Side-chain requirements of a nanobody against a DUF1819 family protein

The site considered here, on a DUF1819 family protein from Bacillales, poses a problem of mixed chemistry. Aliphatic and aromatic side chains lie among carboxylates and exposed backbone, largely on helices and loops. A binder has to cover the nonpolar surface while compensating any polar group that it takes away from water.

Target sequence: MSTSPFSLSHEWSLYWTRIPSNIKRSNFVNGESPKERKALEALAAVGVIGGAQISRLFSLDKKRLKRMVAEKKIVRHEIHRNKQVIPIYTLGINGAVIAGLNDCYESNYWVEYKIEDVLKRLLFFQLFKHFPKAKFLPTQEPFSGVIQFQGKPIYVYVVRGDVNDLLMYLKWNGKNFNERLIIIAESIKHLQPLKVSAATLKLRVALDEDLRDGVKDLQNLFYFLDEAGEFIRELKLPGNYGMNM

Starting binder, a 125-residue nanobody (VHH): EVQLVESGGGLVQAGGSLRLFCAASGFTFSDYAMAWLRQAPGKRREWVAYISKDGNTKYADSVRDRFTISRDNAKNTVSLQMNSLKPEDTAIYFCAAGRGRGGGKLFYLGPRRHWGQGTQVTVSS

Predicted structure:
């Protein structure tokens, strides 16, 4: 049985770092690189990222990440999958200054996150690796992330548990929701409740297993819903990259 | 479930006033802090005004003494009175909601971030 690394069926433990209330932002916010700024903007949009993800997506090695933690640009935490320690990062007080959120930042914002909230955002970043030039847009429920790609938004919804929040969102916004939607799911069978709503959407589906590093490229990453109600692997023509409808 | 619907935007001359409204549903309104955000063309979305669940207010420096945020927990509404409007106030204004013990700033980074579709405010010179 190939269980997604992000499955809720694993034994998860969440260990949040707590920042004392007397910690102040530094006057020293100079010295961020474009790589650091991009990573901090991603955190400002999404809220939490995995250690391997922040390193690979933004080319920030372990030494640089340690320095960013020491400079209070990011905060390191841990989740444990079964017994495996997995570092995760959130936005720090000095990182919030760089990302333009200093007046809207509160240390320890991450303690309100449950494991489901974390995993959904980690899966968003697994998808984002296929869109490295895309920009981050502000994200709200029920979506785990929104990227701007080719001038238009792509909304990303991650299935963990039921899909009732997405169904309710679409019920109230469905005729007015004309944006591109990517759903990330552990299995196609988890999408059965969405089939009726999905028929009218600009929808693509990616699976957890296909989002693992080195497994698929963008040309064969997605499924679409055909007229017969079946999810079919989409194959893109040579030279046609990205999500076209 | 959670819905925030902004209204009251429009075109107004510099020096004029507008009042924005936000109708909220799908959550226990009195447990949430509320905020107004705005986004001008080509600029980052910025915080404008905040009101805690207990009625405490804060304002961005650029709007202090000109804008007033208020809430009505009986009607599940939040409003923004905007006086002495400047062309720099031209933006799409978004109503936002956030839940958390420490305050309403969790509407930017917390796991339960919600905002509406926005209402356009245009201030002509």
């Amino acid at each position: 049985m190939s269980t997604s690394p992000f499955s809720l069926s694993h034994e998860w433990s969440l260990y949040w770092t707590r920042i004392p209330s007397n910690i102040k932002r530094s006057n020293f916010v100079n010295g961020e690189s474009p790589k650091e700024r991009k990573a901090l903007e991603a955190l400002a949009a999404v809220g939490v990222i995995g250690g391997a993800q922040i390193s690979r997506l933004f080319s920030l090695d372990k030494k640089r990440l340690k320095r960013m933690v020491a400079e209070k640009k990011i905060v390191r935490h841990e989740i444990h999958r079964n017994k495996q320690v997995i570092p995760i990062y959130t936005l720090g007080i000095n990182g919030a200054v760089i990302a333009g959120l200093n007046d809207c930042y509160e240390s320890n914002y991450w303690v309100e996150y449950k494991i489901e909230d974390v995993l959904k955002r980690l899966l968003f970043f697994q998808l984002f690796k296929h869109f490295p030039k895309a920009k981050f847009l502000p994200t709200q429920e029920p979506f785990s992330g929104v990227i701007q790609f080719q001038g238009k938004p792509i909304y990303v919804y991650v299935v963990r548990g039921d899909v009732n929040d997405l169904l309710m969102y679409l019920k109230w916004n469905g005729k007015n929701f004309n944006e591109r939607l990517i759903i990330i799911a552990e299995s196609i069978k988890h999408l059965q409740p969405l089939k009726v709503s999905a028929a009218t959407l600009k929808l693509r589906v990616a699976l957890d297993e296909d989002l693992r590093d080195g497994v698929k490229d963008l040309q064969n990453l997605f499924y679409f819903l055909d007229e017969a109600g079946e999810f079919i692997r989409e194959l893109k023509l040579p030279g046609n990259y990205g999500m076209n409808m | 479930e959670v819905q925030l619907v902004e209204s009251g935007g429009g075109l107004v001359q510099a020096g004029g006033s507008l009042r924005l409204f936000c109708a909220a549903s799908g959550f226990t309104f009195s447990d949430y802090a509320m905020a107004w955000l705005r986004q001008a063309p080509g600029k980052r979305r910025e915080w404008v005004a905040y009101i805690s669940k207990d009625g405490n207010t804060k304002y961005a420096d650029s709007v202090r003494d000109r804008f007033t945020i208020s809430r009505d927990n009986a009607k599940n509404t939040v409003s923004l009175q905007m006086n002495s409007l400047k062309p720099e106030d031209t933006a799409i204004y978004f109503c936002a909601a956030g839940r958390g013990r420490g305050g309403g700033k969790l509407f930017y980074l917390g796991p339960r971030r919600h905002w509406g579709q926005g209402t356009q405010v245009t201030v002509s010179s």

Numbering is sequential along each chain and follows no antibody scheme. All structures and binding effects described here are inferred by computation rather than observed.

The starting binder engages the site mainly through its third complementarity-determining loop, CDR3, supported by its framework residues Q3, R44, R45, W47 and W115. Every edit falls in CDR3. Each candidate is built from, and compared with, the best design so far, called the parent.

1. P111N replaces a binder proline that rests against target E112, Y113 and D117. The change is predicted to hurt binding. No reliable bound pose emerges, so the asparagine's contacts are unknown. Proline both restrains the backbone and offers a nonpolar ring, and losing either property could explain the result.

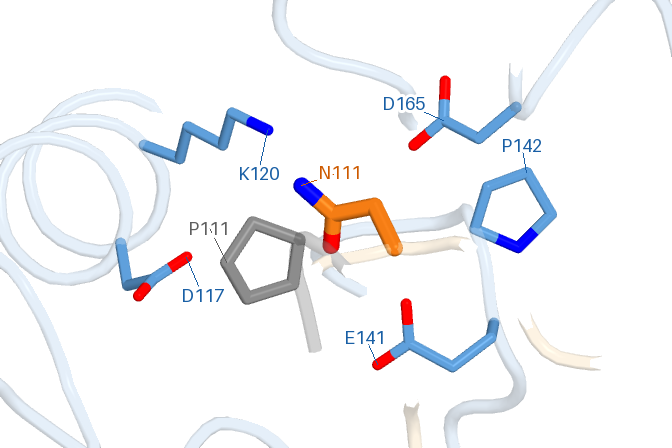
P111N near target D117, K120, E141, P142 and D165, with the parent overlaid on the new pose (old side chain gray, new one orange, target residues blue). Only one of the repeated predictions is pictured each time, with dashes for its possible hydrogen bonds; the description keeps to bonds found in a majority of the models.

2. L106F, Y108V and R112N are made together. In the parent, L106 lies against target Y109, Y108 covers target L101 and C104, and R112 forms a salt bridge with target D117. Predicted affinity decreases relative to the parent. The candidate's placement is uncertain. Removing the charge pair is a plausible cost, but it cannot be separated from the two changes in size.

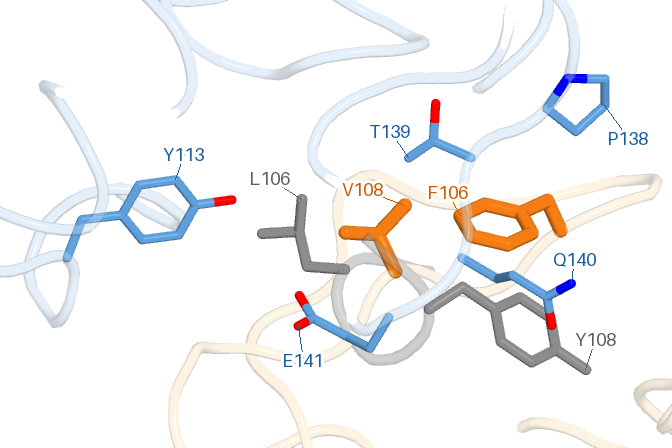
L106F and Y108V with target Y113, P138, T139, Q140 and E141, the parent overlaid on the new pose.

3. G100A, L106W and G110S enlarge three binder residues. G100 grazes target E112, L106 meets target Y109, and G110 lightly contacts target Y113 and R121. Against the target, these edits make for a worse binder in the prediction. The new contacts cannot be assigned, although the added bulk or the loss of glycine's backbone freedom may disturb the loop.

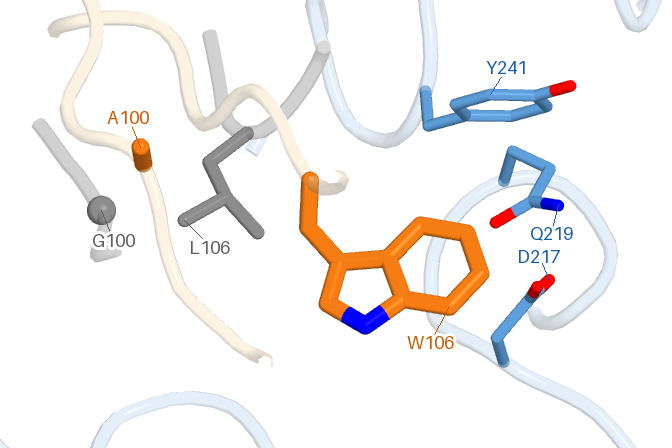
L106W and G100A with target D217, Q219 and Y241, the parent overlaid on the new pose.

4. L106K and L109M replace two binder leucines. L106 touches target Y109, while L109 sits among target A44, L91, L101, Y105 and Y109 and hydrogen-bonds through its backbone to target Y113. With both edits in place, the nanobody is expected to bind less well. No dependable geometry results. A charge at binder 106 or a more flexible chain in the hydrophobic pocket could be responsible.

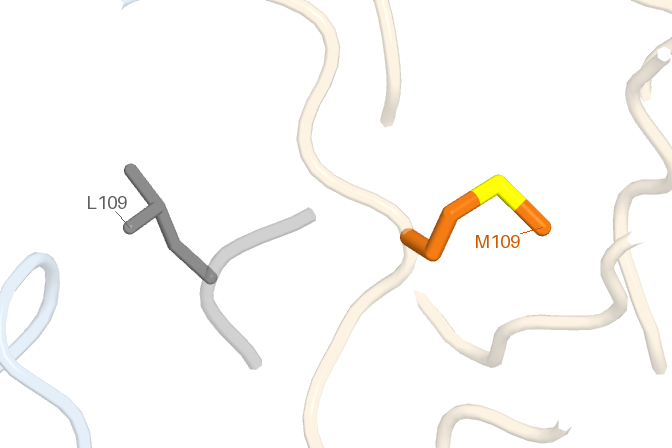
L109M, with the parent overlaid on the new pose and no target residue near enough to draw.

5. Y108A and R113Y alter the binder tyrosine that covers target L101 and C104 and an arginine with several partners. Binder R113 hydrogen-bonds to the backbone of target A45 and V46, pairs backbone to backbone with target E141, and lies near the like charge of target R121. This candidate underperforms the parent in computed binding. Its pose is unresolved, but any relief of repulsion is presumably outweighed by lost packing or hydrogen bonds.

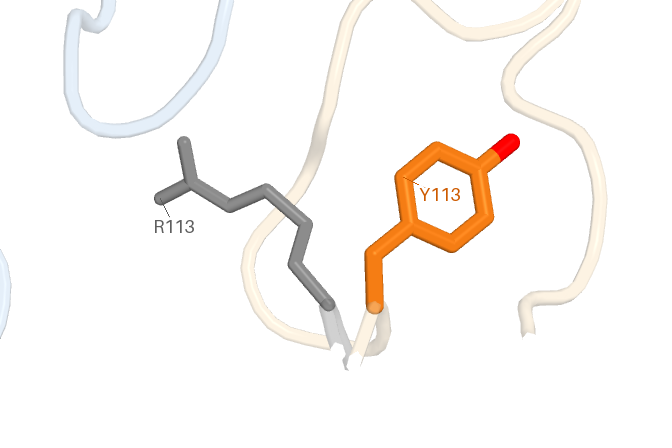
R113Y, with the parent overlaid on the new pose and no target residue near enough to draw.

6. R113S and H114Y change the same binder arginine, which reaches the backbone of target A45 and V46, and the adjacent histidine, which leans on target E141. The pair is predicted to weaken binding. The model does not settle on a complex. Serine is probably too short to replace arginine's side-chain hydrogen bonds, though the larger ring at binder 114 may also contribute.

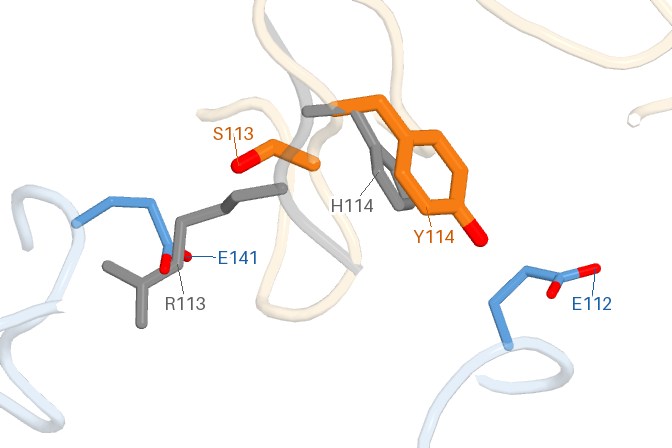
R113S and H114Y with target E112 and E141, the parent overlaid on the new pose.

7. K105V, L106N and R113F are combined. Binder K105 lies along target D103 and C104 and hydrogen-bonds to the backbone of the former. Binder L106 contacts target Y109, and R113 bonds to target A45, V46 and E141. Modelled affinity falls below the parent's. No trustworthy contacts are available, but valine and phenylalanine cannot donate side-chain hydrogen bonds, which may matter beside exposed target backbone.

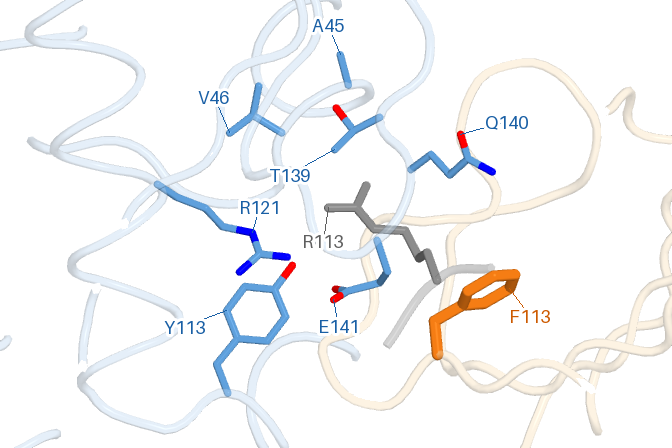
R113F with target A45, V46, Y113, R121, T139, Q140 and E141.

8. R101G, L109I and P111L replace a binder arginine that brushes target E112, the leucine in the pocket around target A44 and L101, and the proline against target E112, Y113 and D117. Together they make for a poorer predicted binder. The bound arrangement is uncertain. The result agrees with a preference for proline at binder 111, although isoleucine's branching near the backbone could equally misfit the pocket.

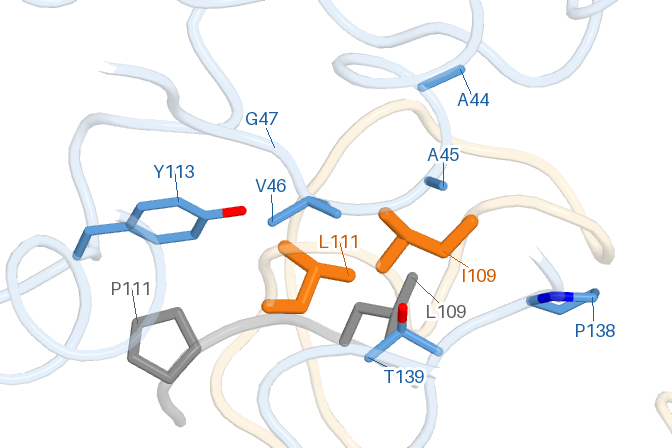
L109I and P111L with target A44, A45, V46, G47, Y113, P138 and T139, the parent overlaid on the new pose.

9. K105G, P111G and R113F replace the binder lysine on target D103 and C104, the proline beside target Y113, and the arginine bonded to target A45 and V46. With these edits, the nanobody is expected to bind worse than the parent. It cannot be placed with confidence. Two new glycines remove packing surface and may make the loop more costly to order, but no single edit is isolated.

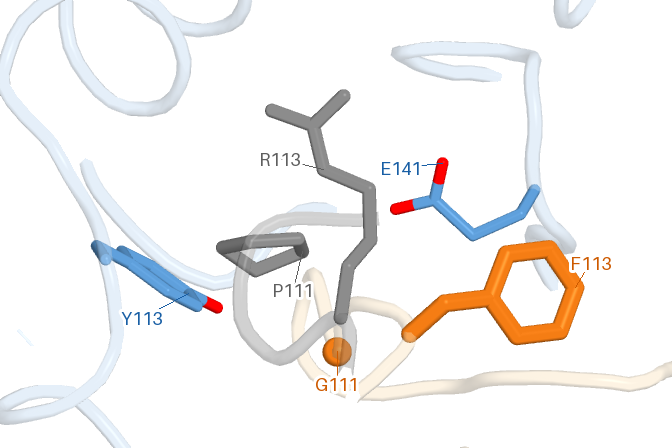
R113F and P111G with target Y113 and E141, the parent overlaid on the new pose.

10. L106N and Y108I exchange the binder leucine on target Y109 and the tyrosine on target L101 and C104. The candidate outperforms the parent in predicted binding, and both edits are carried forward. Binder I108 keeps the tyrosine's partners, while N106 only skims target E106 and Y109. A small polar residue may suit this partly acidic edge, but the contacts do not clearly explain the gain or show which edit supplies it.

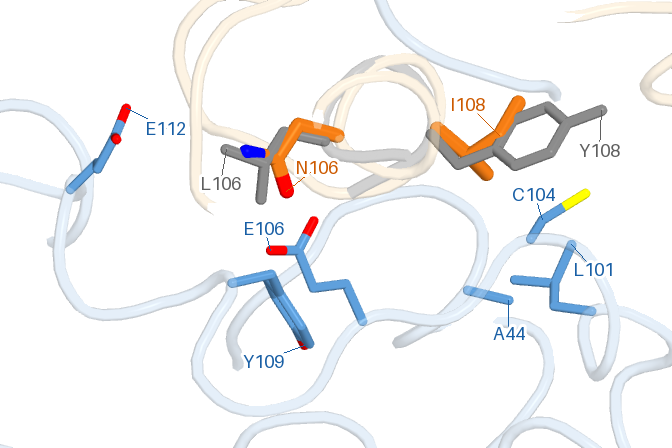
Y108I and L106N with target A44, L101, C104, E106, Y109 and E112.

11. R101M, N106D and L109V are made on the new parent. Binder R101 and N106 both graze target E106, N106 also grazes target Y109, and L109 fills the hydrophobic pocket. The changes are predicted to hurt binding severely. No credible pose remains. Valine may underfill the pocket, while removing a positive charge and adding a negative one near target E106 is likely to be unfavorable.

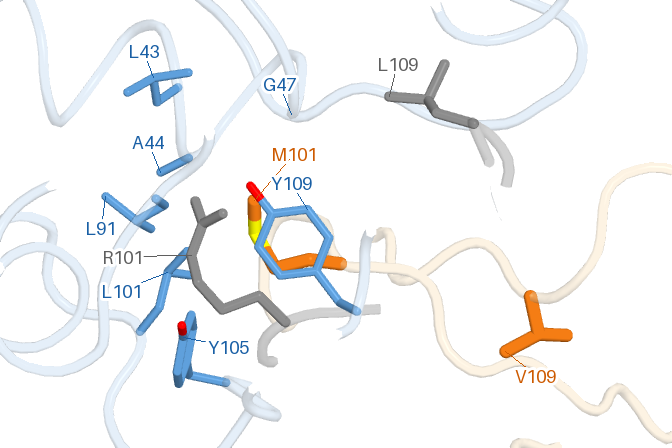
L109V and R101M with target L43, A44, G47, L91, L101, Y105 and Y109, the parent overlaid on the new pose.

12. G104L, K105I and I108Y come together. Binder G104 has no persistent contact, K105 lies on target D103, C104 and Y105 with a hydrogen bond to the D103 backbone, and I108 covers target L101 and C104. Computed affinity increases, and this candidate becomes the parent. Binder L104 now meets target C104, and the restored Y108 keeps the isoleucine's partners. Binder I105 packs against target C104, Y105 and Y109 and forms a main-chain hydrogen bond with that cysteine's backbone. Elsewhere, binder W47 gains a hydrogen bond to target D103, L109 loses contact with target L91 and Y105, and R113 loses its bond to target V46. Better nonpolar coverage around target C104 probably outweighs these losses, though the credit belongs to the edits as a group.

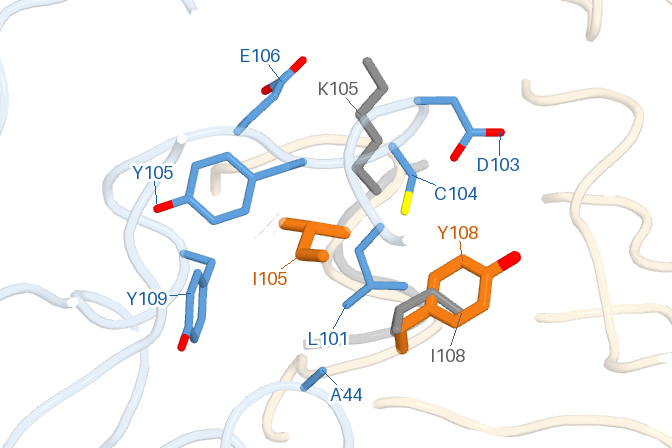
K105I and I108Y with target A44, L101, D103, C104, Y105, E106 and Y109.

13. G102P, Y108R and G110P replace two binder glycines and the tyrosine on target L101 and C104. G102 has marginal contact with target C104 and E106, and G110 with target R121 and E141. The edits make for a far worse binder in the model. The new contacts are undetermined. The prolines may forbid backbone angles that the loop needs, and arginine would bring charge onto a nonpolar patch.

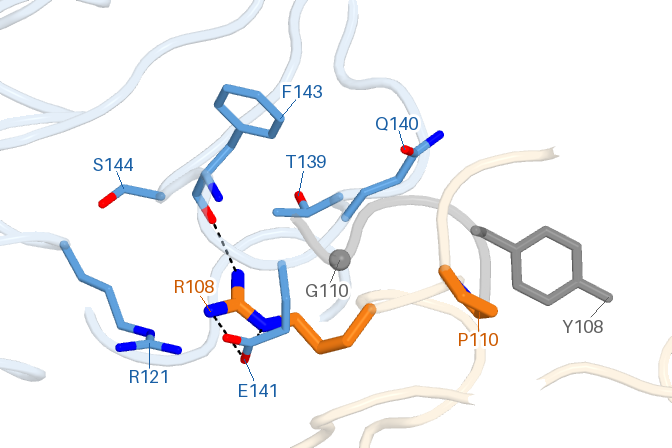
Y108R and G110P with target R121, T139, Q140, E141, F143 and S144, the parent overlaid on the new pose.

14. G102L alone replaces the binder glycine that skims target C104 and E106. With it in place, the nanobody is predicted to bind better, and the edit is kept. Binder L102 packs against target Y109 and E112. The backbones of binder R101 and G103 gain hydrogen bonds to target E112 and E106, respectively, and binder I105 now reaches target E106. The leucine appears to cover unused surface and settle the neighboring backbone against the target.

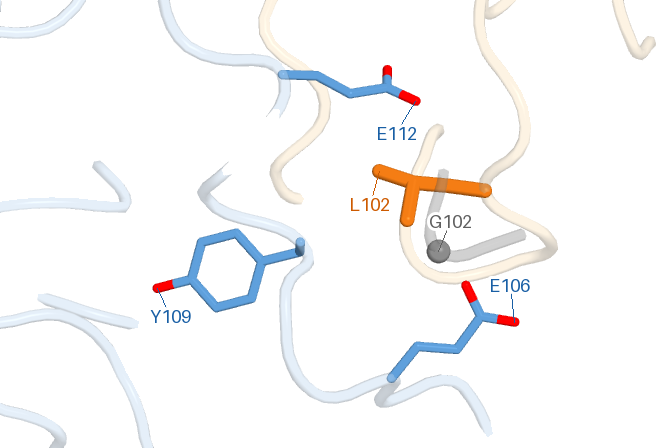
G102L with target E106, Y109 and E112.

15. Y108V, L109A and R113Y are applied to this parent. Binder Y108 covers target L101 and C104, and L109 contacts target A44, L101 and Y109. Binder R113, still near target R121, now bonds to the backbone of target T139 as well as E141. The candidate falls far short of the parent in predicted binding. No pose is well supported. Shrinking two adjacent hydrophobic residues may hollow out the interface, and losing the arginine could add to the cost.

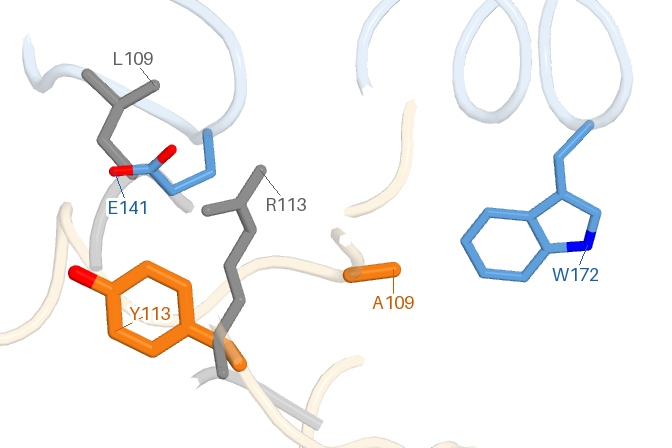
L109A and R113Y with target E141 and W172, the parent overlaid on the new pose.

16. Y108V alone replaces the binder tyrosine over target L101 and C104. The change is predicted to hurt binding greatly. Valine still touches both partners, while binder L102 shifts from target E112 to E106. These modest differences do not explain so large a loss. Being smaller than either tyrosine or the isoleucine accepted earlier, valine may reach the patch without covering it adequately.

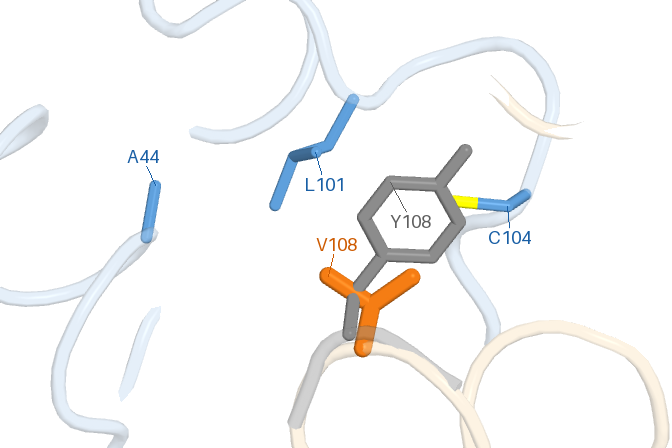
Y108V with target A44, L101 and C104.

17. P111H replaces the binder proline, which in this parent rests on target E112 and Y113. Predicted affinity drops sharply relative to the parent. The histidine cannot be positioned reliably. As with asparagine, leucine and glycine at this position, the likely cost is the loss of a compact ring that also fixes the loop's shape.

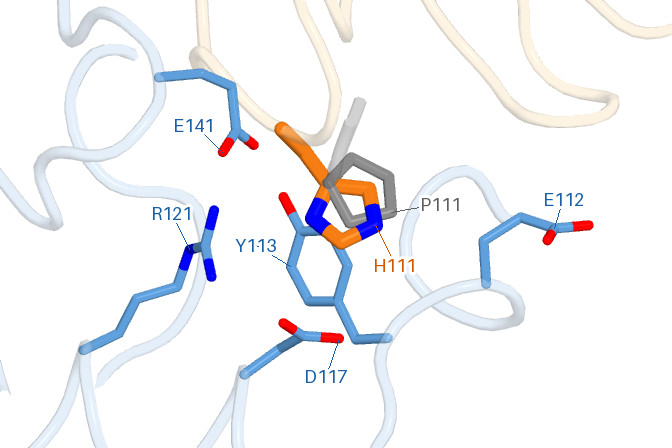
P111H with target E112, Y113, D117, R121 and E141.

The best design overall is candidate 14, which differs from the start by G102L, G104L, K105I and L106N. It is predicted to bind far better than the starting nanobody, and its interface is modelled with moderate confidence.

Final sequence: EVQLVESGGGLVQAGGSLRLFCAASGFTFSDYAMAWLRQAPGKRREWVAYISKDGNTKYADSVRDRFTISRDNAKNTVSLQMNSLKPEDTAIYFCAAGRGRLGLINFYLGPRRHWGQGTQVTVSS

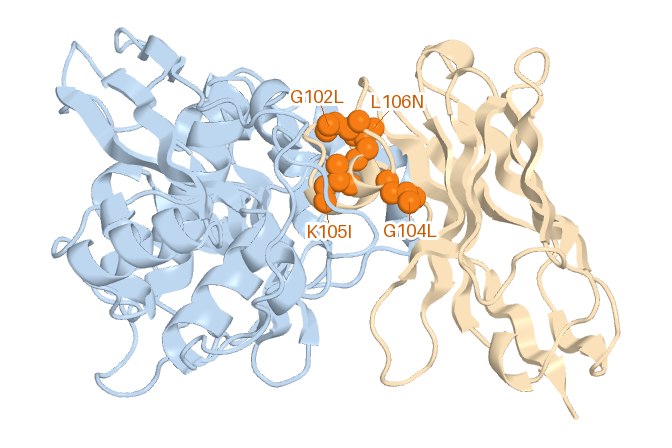
The whole final complex, with the target pale blue, the binder pale orange and the side chains that differ from the start as orange spheres.

The predictions favor a CDR3 that lays nonpolar side chains across the target's surface from L101 to Y113 while its own backbone supplies hydrogen bonds. Single edits give the clearest evidence. They support leucine at binder 102 against target Y109 and E112, tyrosine over valine at binder 108 on target L101 and C104, and proline at binder 111 beside target Y113. Grouped edits suggest, less firmly, that the binder benefits from leucine at 104, isoleucine at 105 and asparagine at 106, that it tolerates isoleucine at 108, and that leucine best fills the pocket at 109.

The favored design also retains the salt bridge from binder R112 to target D117, and the contacts of binder R113, H114 and W115 along target P138 to E141, although none of these positions is varied alone. On the binder, the predictions disfavor replacing P111 or shrinking Y108 to valine. From combined edits only, they also caution against substituting L109 or R113, placing charge at 106 or 108, and introducing proline at 102 or 110.